# Fitting a nanobody to a GNAT acetyltransferase

A tryptophan near the C-terminus, on a helix beside a short strand, is the landmark of this site. The target was a GNAT family acetyltransferase from Bacillota, possibly a single domain of it, and the binder was a nanobody. All structures and outcomes here were computed, and none has been confirmed by experiment.

Target: MNELFIPTLHTFAMNNLFTGSCGAFRFRAEPKVVMATPKEVDFAQSTIVAEFWHGPFCYEKSEMEGKEIFPMTEEGRLAMKAWLESKV

Starting nanobody: QVQLQESGGGLVQPGGSLRLSCAASGSISSKVVYGWYRQAPGKQREPVAISFSDGGTYYAEPVKGRFTISRDNAQNKVYLQMNSLKPEDTAVYYCWLYEINVRELSWGQGTQVTVSS

Modelled complex:
Amino acid sequence: MNELFIPTLHTFAMNNLFTGSCGAFRFRAEPKVVMATPKEVDFAQSTIVAEFWHGPFCYEKSEMEGKEIFPMTEEGRLAMKAWLESKV
Amino acid sequence: QVQLQESGGGLVQPGGSLRLSCAASGSISSKVVYGWYRQAPGKQREPVAISFSDGGTYYAEPVKGRFTISRDNAQNKVYLQMNSLKPEDTAVYYCWLYEINVRELSWGQGTQVTVSS
């Protein structure tokens, strides 16, 4: 099964980086949060940066095989998930 | 600012076909992702087909083999060919464009597709 676990949009809006894997496939999804006010995320200007590689080494020791930027919206999160799954 | 206009929706019988078109107006940056999303009554908006900037495509499982996304970069258009339509394909279909380099997201207003006997 090639379905990847991707955290909720809220997880990324809280500025939480996520890394995951599927066999040798590995990925890193890093939110880039822009605040509209001190308490509110500007989702229109916020993004999630996705990168992937195939193991065995961690992100810092590996060359990324691809990188793409997605909007921080639910539709953007789903597009990112679809993109990563296509690279497994 | 890019504006998106969908066309081609309508009422069709099960087993029929429709071709949706989405025209993007304005100045478009060089790296874009086009997507078709749909929303059925009482459901969340979901991706149907996506054309990524690197040439890859995505199709949702219920539409694989029946729907085909294509793009015409020279005319700034994206298409969704929908064959073998089923009642469960009934939804409002939205064109979606993300301009990666300028991080701008655009939506169309949606076009209704109704599949009913």

Residues are numbered sequentially along each chain, without an antibody scheme. In the starting model, the nanobody's CDR2 lay against the helix carrying Trp83, while CDR3 covered the target's strand from Glu68 to Pro71. Each mutant was built from and compared with the template, the best design up to that point.

## 1. F52L

F52L, in CDR2, was predicted to weaken binding severely. The binder's Phe52 had rested against the target's Ala82 and Trp83, and with leucine the complex could not be modelled reliably. A broad aromatic face probably covers this patch better than a smaller, branched chain.

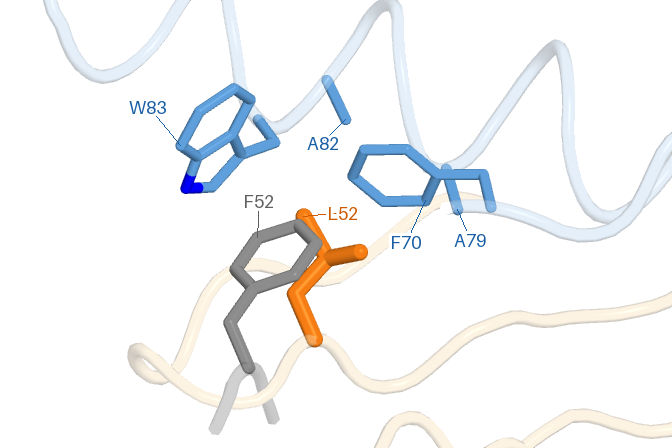
F52L near target Phe70, Ala79, Ala82 and Trp83, with the old side chain gray, the new one orange and target residues blue. Throughout, dashed lines are the polar contacts of just the one model drawn; the discussion ignores those that don't recur across predictions.

## 2. I50T

The CDR2 replacement I50T underperformed badly in silico. Ile50 had lain against the target's Ala79, whereas the threonine mutant found no convincing placement. Alanine's methyl group offers nothing to a hydroxyl, so a shorter, more polar side chain may fit poorly here.

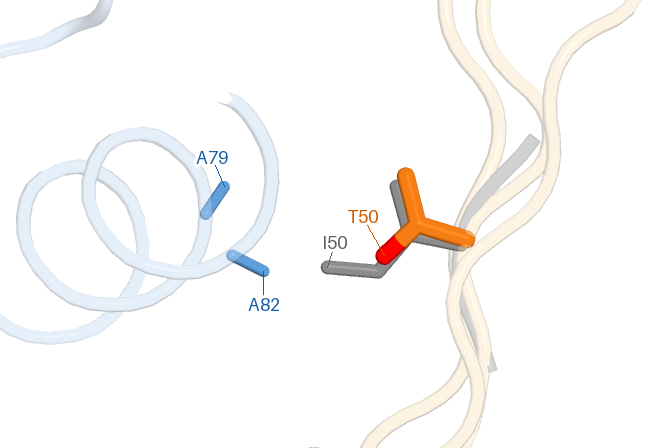
I50T, laid onto the earlier design's pose, with target Ala79 and Ala82.

## 3. I100T

I100T, in CDR3, gave a better predicted binder. Ile100 had leaned on the target's Glu68; threonine kept that contact and added a hydrogen bond. A hydroxyl is plausibly a better neighbor for a carboxylate than hydrocarbon is. This mutant became the template.

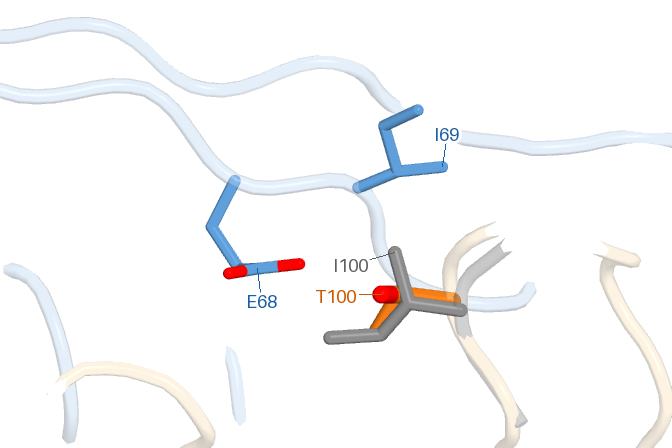
I100T beside target Glu68 and Ile69.

## 4. V33I

The predicted effect of V33I, in CDR1, was positive. Valine had made no consistent contact, but isoleucine reached the target's Glu68 and Phe70, and the binder's Tyr98 now met target Ile69. The extra carbon seems to have filled a gap along the strand. Ile33 was carried forward.

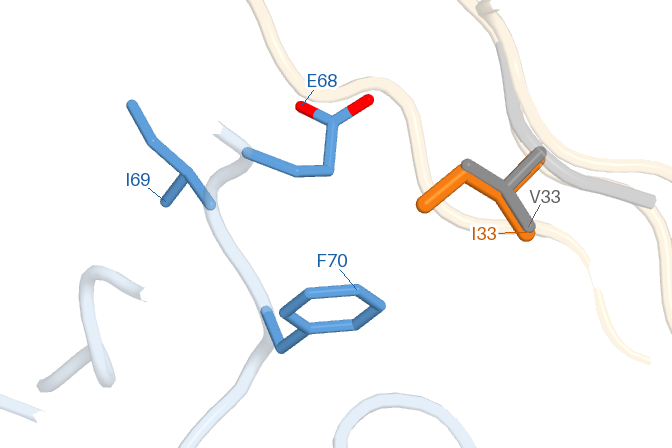
V33I with target Glu68, Ile69 and Phe70.

## 5. L105E

L105E, in CDR3, was predicted to be tolerated, without a clear gain. Like leucine, glutamate touched the target's Pro71. It added a hydrogen bond to target Thr73, and the binder's Trp96 reached Ala79. However, the new negative charge sat near the target's Glu75, perhaps cancelling those benefits. The template kept Leu105.

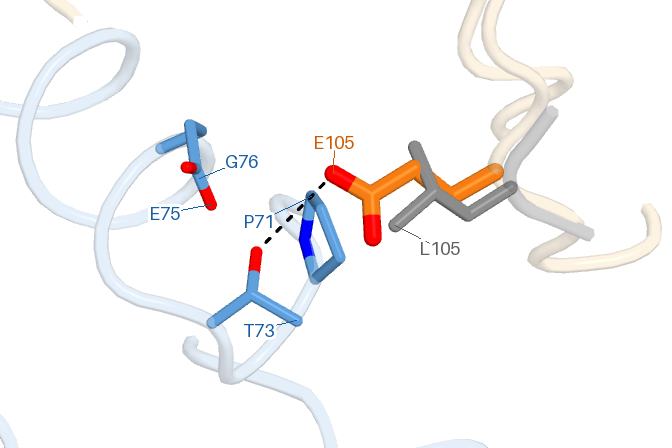
L105E among target Pro71, Thr73, Glu75 and Gly76.

## 6. Y58K

Y58K, in CDR2, made little difference in silico. Tyrosine had covered the target's Ala82, and lysine contacted both Ala82 and Ser86. Its long hydrocarbon stem could apparently stand in for the ring, but the replacement was not adopted.

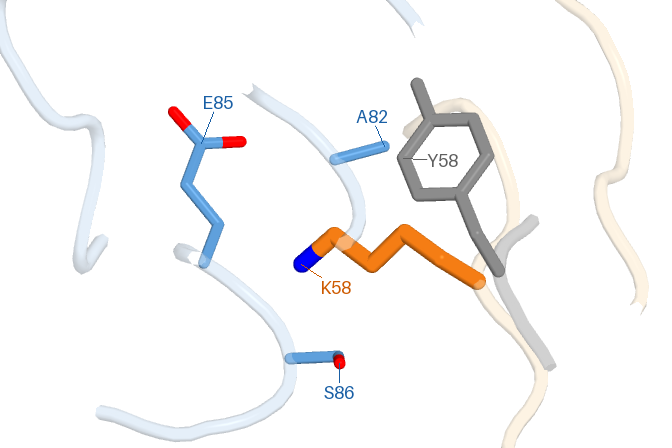
Y58K near target Ala82, Glu85 and Ser86.

## 7. Y98M

Y98M, in CDR3, was predicted to be highly damaging. Tyr98 had spanned the target's Ile69, Phe70 and Pro71, and methionine left the docking uncertain. Aromatic rings stack well against proline, which a flexible chain may struggle to imitate.

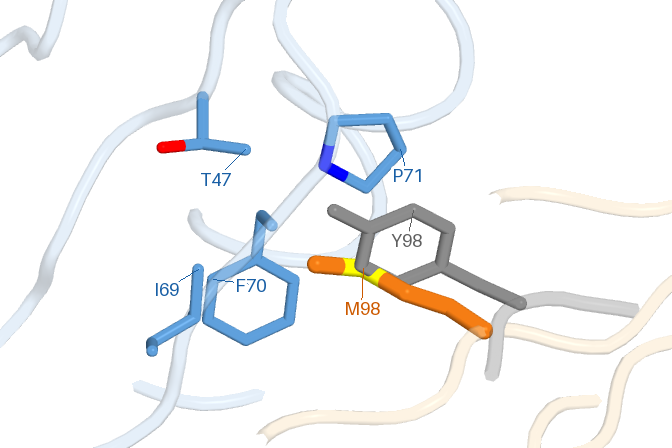
Y98M with target Thr47, Ile69, Phe70 and Pro71.

## 8. Y58L

Y58L made a much poorer predicted binder. Leucine preserved tyrosine's contact with the target's Ala82, but the binder's framework Pro47 lost touch with target Leu78. Since lysine was tolerated, a missing ring cannot be the whole explanation. This CDR2 position may prefer a long side chain with a polar tip.

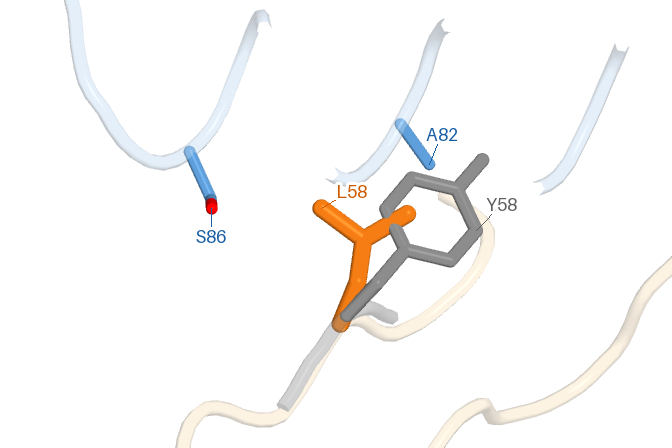
Y58L beside target Ala82 and Ser86.

## 9. I33F

The predicted effect of I33F, in CDR1, was strongly negative. Phenylalanine met the same target residues as isoleucine, Glu68 and Phe70, while the binder's Trp96 came away from Pro71. The gap that seemed to suit isoleucine better than valine was probably too tight for a ring.

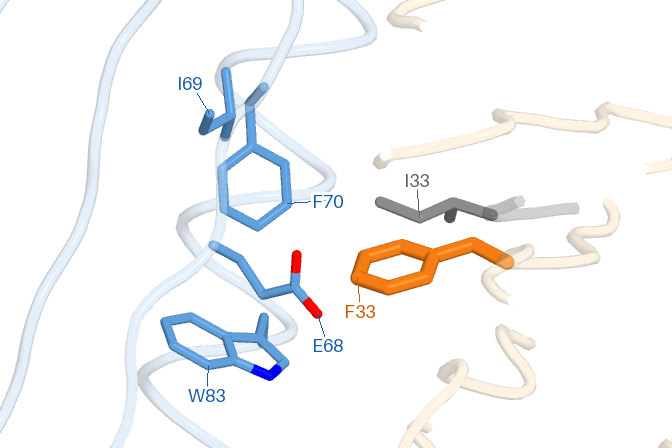
I33F with target Glu68, Ile69, Phe70 and Trp83.

## 10. K31S/Y58K/T100S

K31S/Y58K/T100S, with a replacement in each CDR, underperformed the template in silico. Lys31 had formed a salt bridge with the target's Glu68 at the start, but by now neither it nor serine held a stable contact. Lys58 stayed on target Ala82, and Ser100 touched Ile69 where threonine had touched Glu68.

Elsewhere, the binder's Arg103 gained a hydrogen bond to the backbone of target Gln45, but Tyr98 let go of Ile69 and Leu105 of Pro71. Y58K alone had been neutral, which casts suspicion on the serines or the combination without singling out a cause.

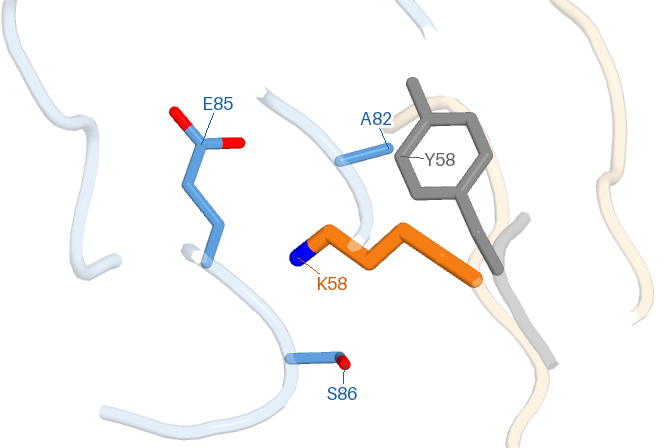
The Y58K replacement of this mutant, with target Ala82, Glu85 and Ser86.

## 11. S53R/G56S/L105S

S53R/G56S/L105S was predicted to strengthen binding. In CDR2, Arg53 turned serine's hydrogen bond with the target's Glu68 into a salt bridge. Ser56 grazed target Trp83, Ser86 and Lys87, where glycine had made no lasting contact. In CDR3, Ser105 only brushed Pro71, which leucine had rested against, and the binder's Trp96 gained contact with Ala79.

The charge pairing is an appealing explanation, but none of these replacements was tested alone. All three entered the template.

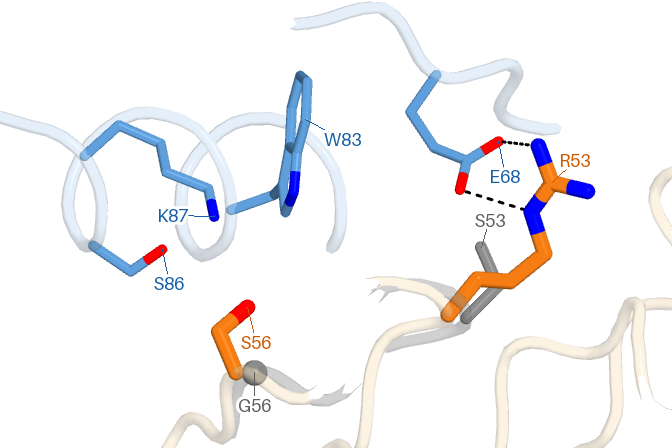
S53R and G56S with target Glu68, Trp83, Ser86 and Lys87.

## 12. Y98M

On the updated template, Y98M was again a far poorer predicted binder. This time methionine could be placed, keeping tyrosine's contacts with the target's Phe70 and Pro71 and adding Ile69. However, the binder's Ile33 lost Phe70, and its framework Arg45 lost a salt bridge with Glu75. The ring may help to seat the wider interface.

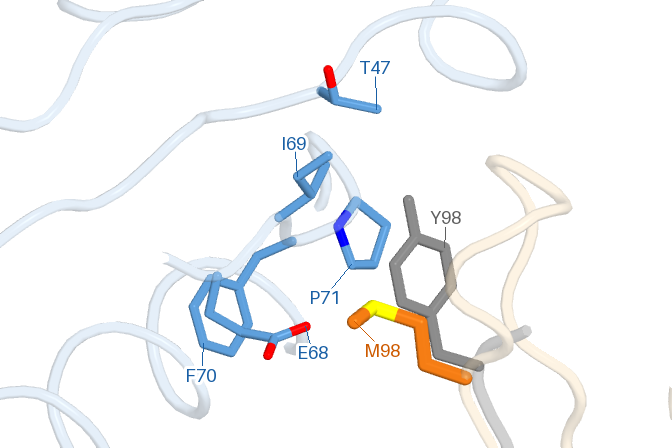
Y98M with target Thr47, Glu68, Ile69, Phe70 and Pro71.

## 13. Y98W

Y98W performed about as well as the template in silico. Tryptophan retained the target's Phe70 and Pro71, extended to Thr47 and Ile69, and formed a hydrogen bond with the Ile69 backbone. That fits a preference for an aromatic ring in this part of CDR3, although the added contacts brought no evident benefit. Tyr98 stayed.

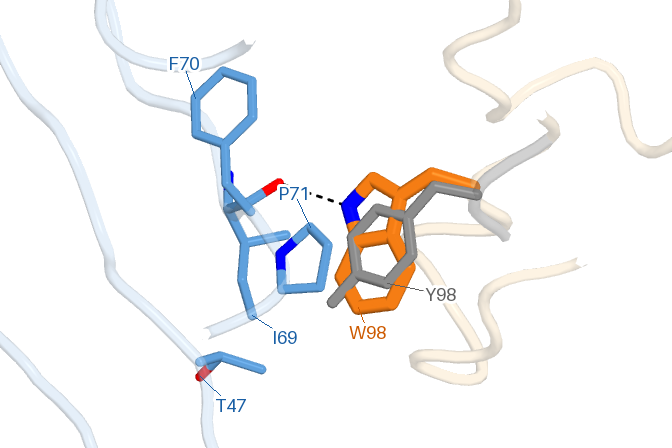
Y98W with target Thr47, Ile69, Phe70 and Pro71.

## 14. F52D

F52D was predicted to weaken binding drastically. In this template, CDR2's Phe52 nestled among the target's Phe70, Ala82 and Trp83; aspartate yielded no dependable model of the complex. Like leucine, it removed the ring, and it would also put a charge on a largely nonpolar patch.

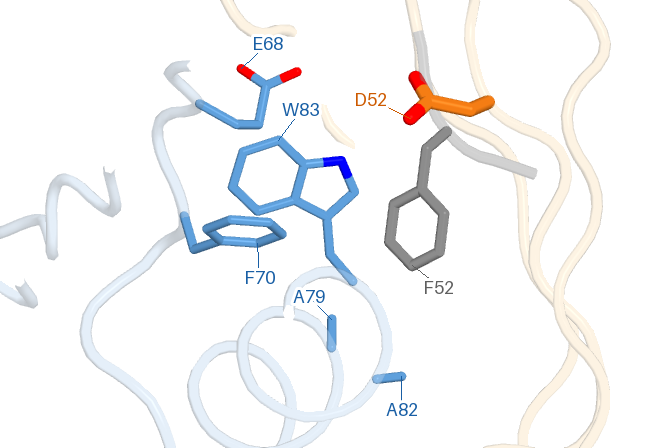
F52D, laid onto the earlier design's pose, with target Glu68, Phe70, Ala79, Ala82 and Trp83.

## 15. Y98R

Y98R underperformed by a wide margin in silico. Tyrosine's contacts with the target's Phe70 and Pro71 gave way to an uncertain binding arrangement. Arginine has length but, like methionine, lacks the aromatic ring this CDR3 position appears to need.

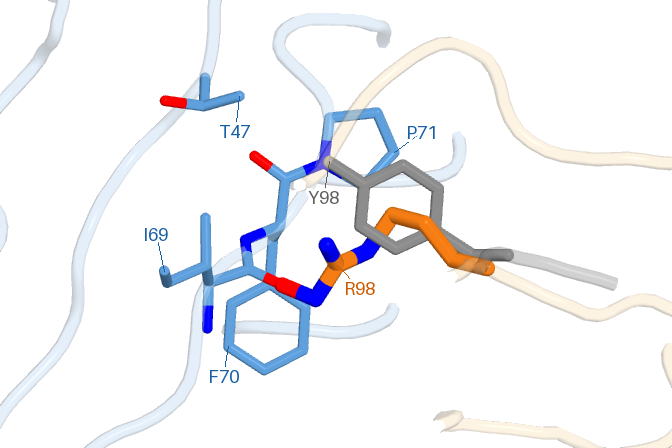
Y98R with target Thr47, Ile69, Phe70 and Pro71.

## 16. I50L

The predicted effect of I50L, in CDR2, was essentially neutral. Leucine sat against the target's Ala79 as isoleucine had. Taken with the threonine result, this suggests that nonpolar bulk matters more here than the exact branching. Ile50 was retained.

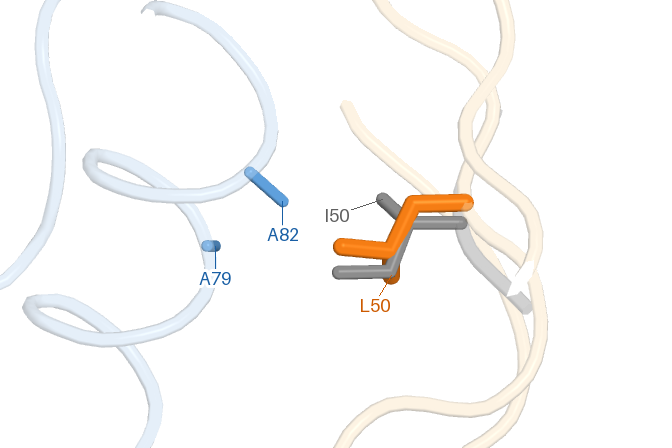
I50L beside target Ala79 and Ala82.

## What this target wants from a binder

The best design came from mutant 11 and carried V33I/S53R/G56S/I100T/L105S. It far outperformed the starting nanobody in silico, and its interface was modelled with confidence.

Final nanobody: QVQLQESGGGLVQPGGSLRLSCAASGSISSKVIYGWYRQAPGKQREPVAISFRDGSTYYAEPVKGRFTISRDNAQNKVYLQMNSLKPEDTAVYYCWLYETNVRESSWGQGTQVTVSS

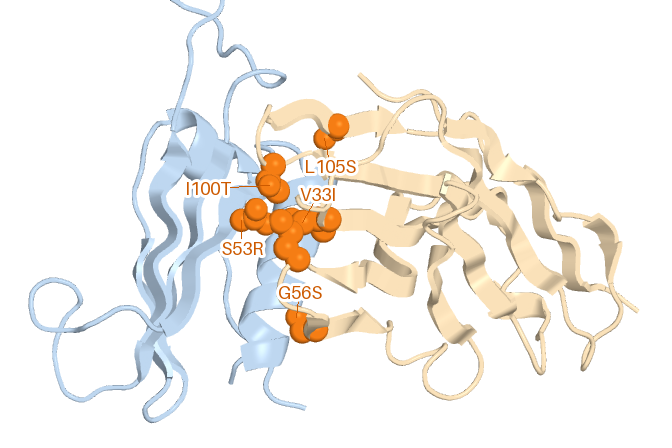
The final complex, with the target pale blue, the binder pale orange and side chains that differ from the start as orange spheres.

The predictions favor two aromatic anchors on the binder: phenylalanine at 52, against the target's Phe70, Ala82 and Trp83, and tyrosine or tryptophan at 98, over Phe70 and Pro71. Around them, they favor well-sized aliphatic residues, with isoleucine at 33 and isoleucine or leucine at 50, facing target Ala79. Binder position 58 accepted tyrosine or lysine.

Near the target's Glu68, the models preferred polar partners. Threonine improved on isoleucine at binder position 100, although its hydrogen bond did not persist, and Arg53 supplied a salt bridge as part of a favorable combination. The final model also had binder Asp54 engaging Trp83 and Lys87, Trp96 against Pro71 and Ala79, and framework Tyr37, Arg45 and Trp107 gathered around Glu75. These positions were never varied, so their importance is untested.

The predictions argue against removing the binder's ring at 52 or 98, and against threonine at 50, phenylalanine at 33 or leucine at 58.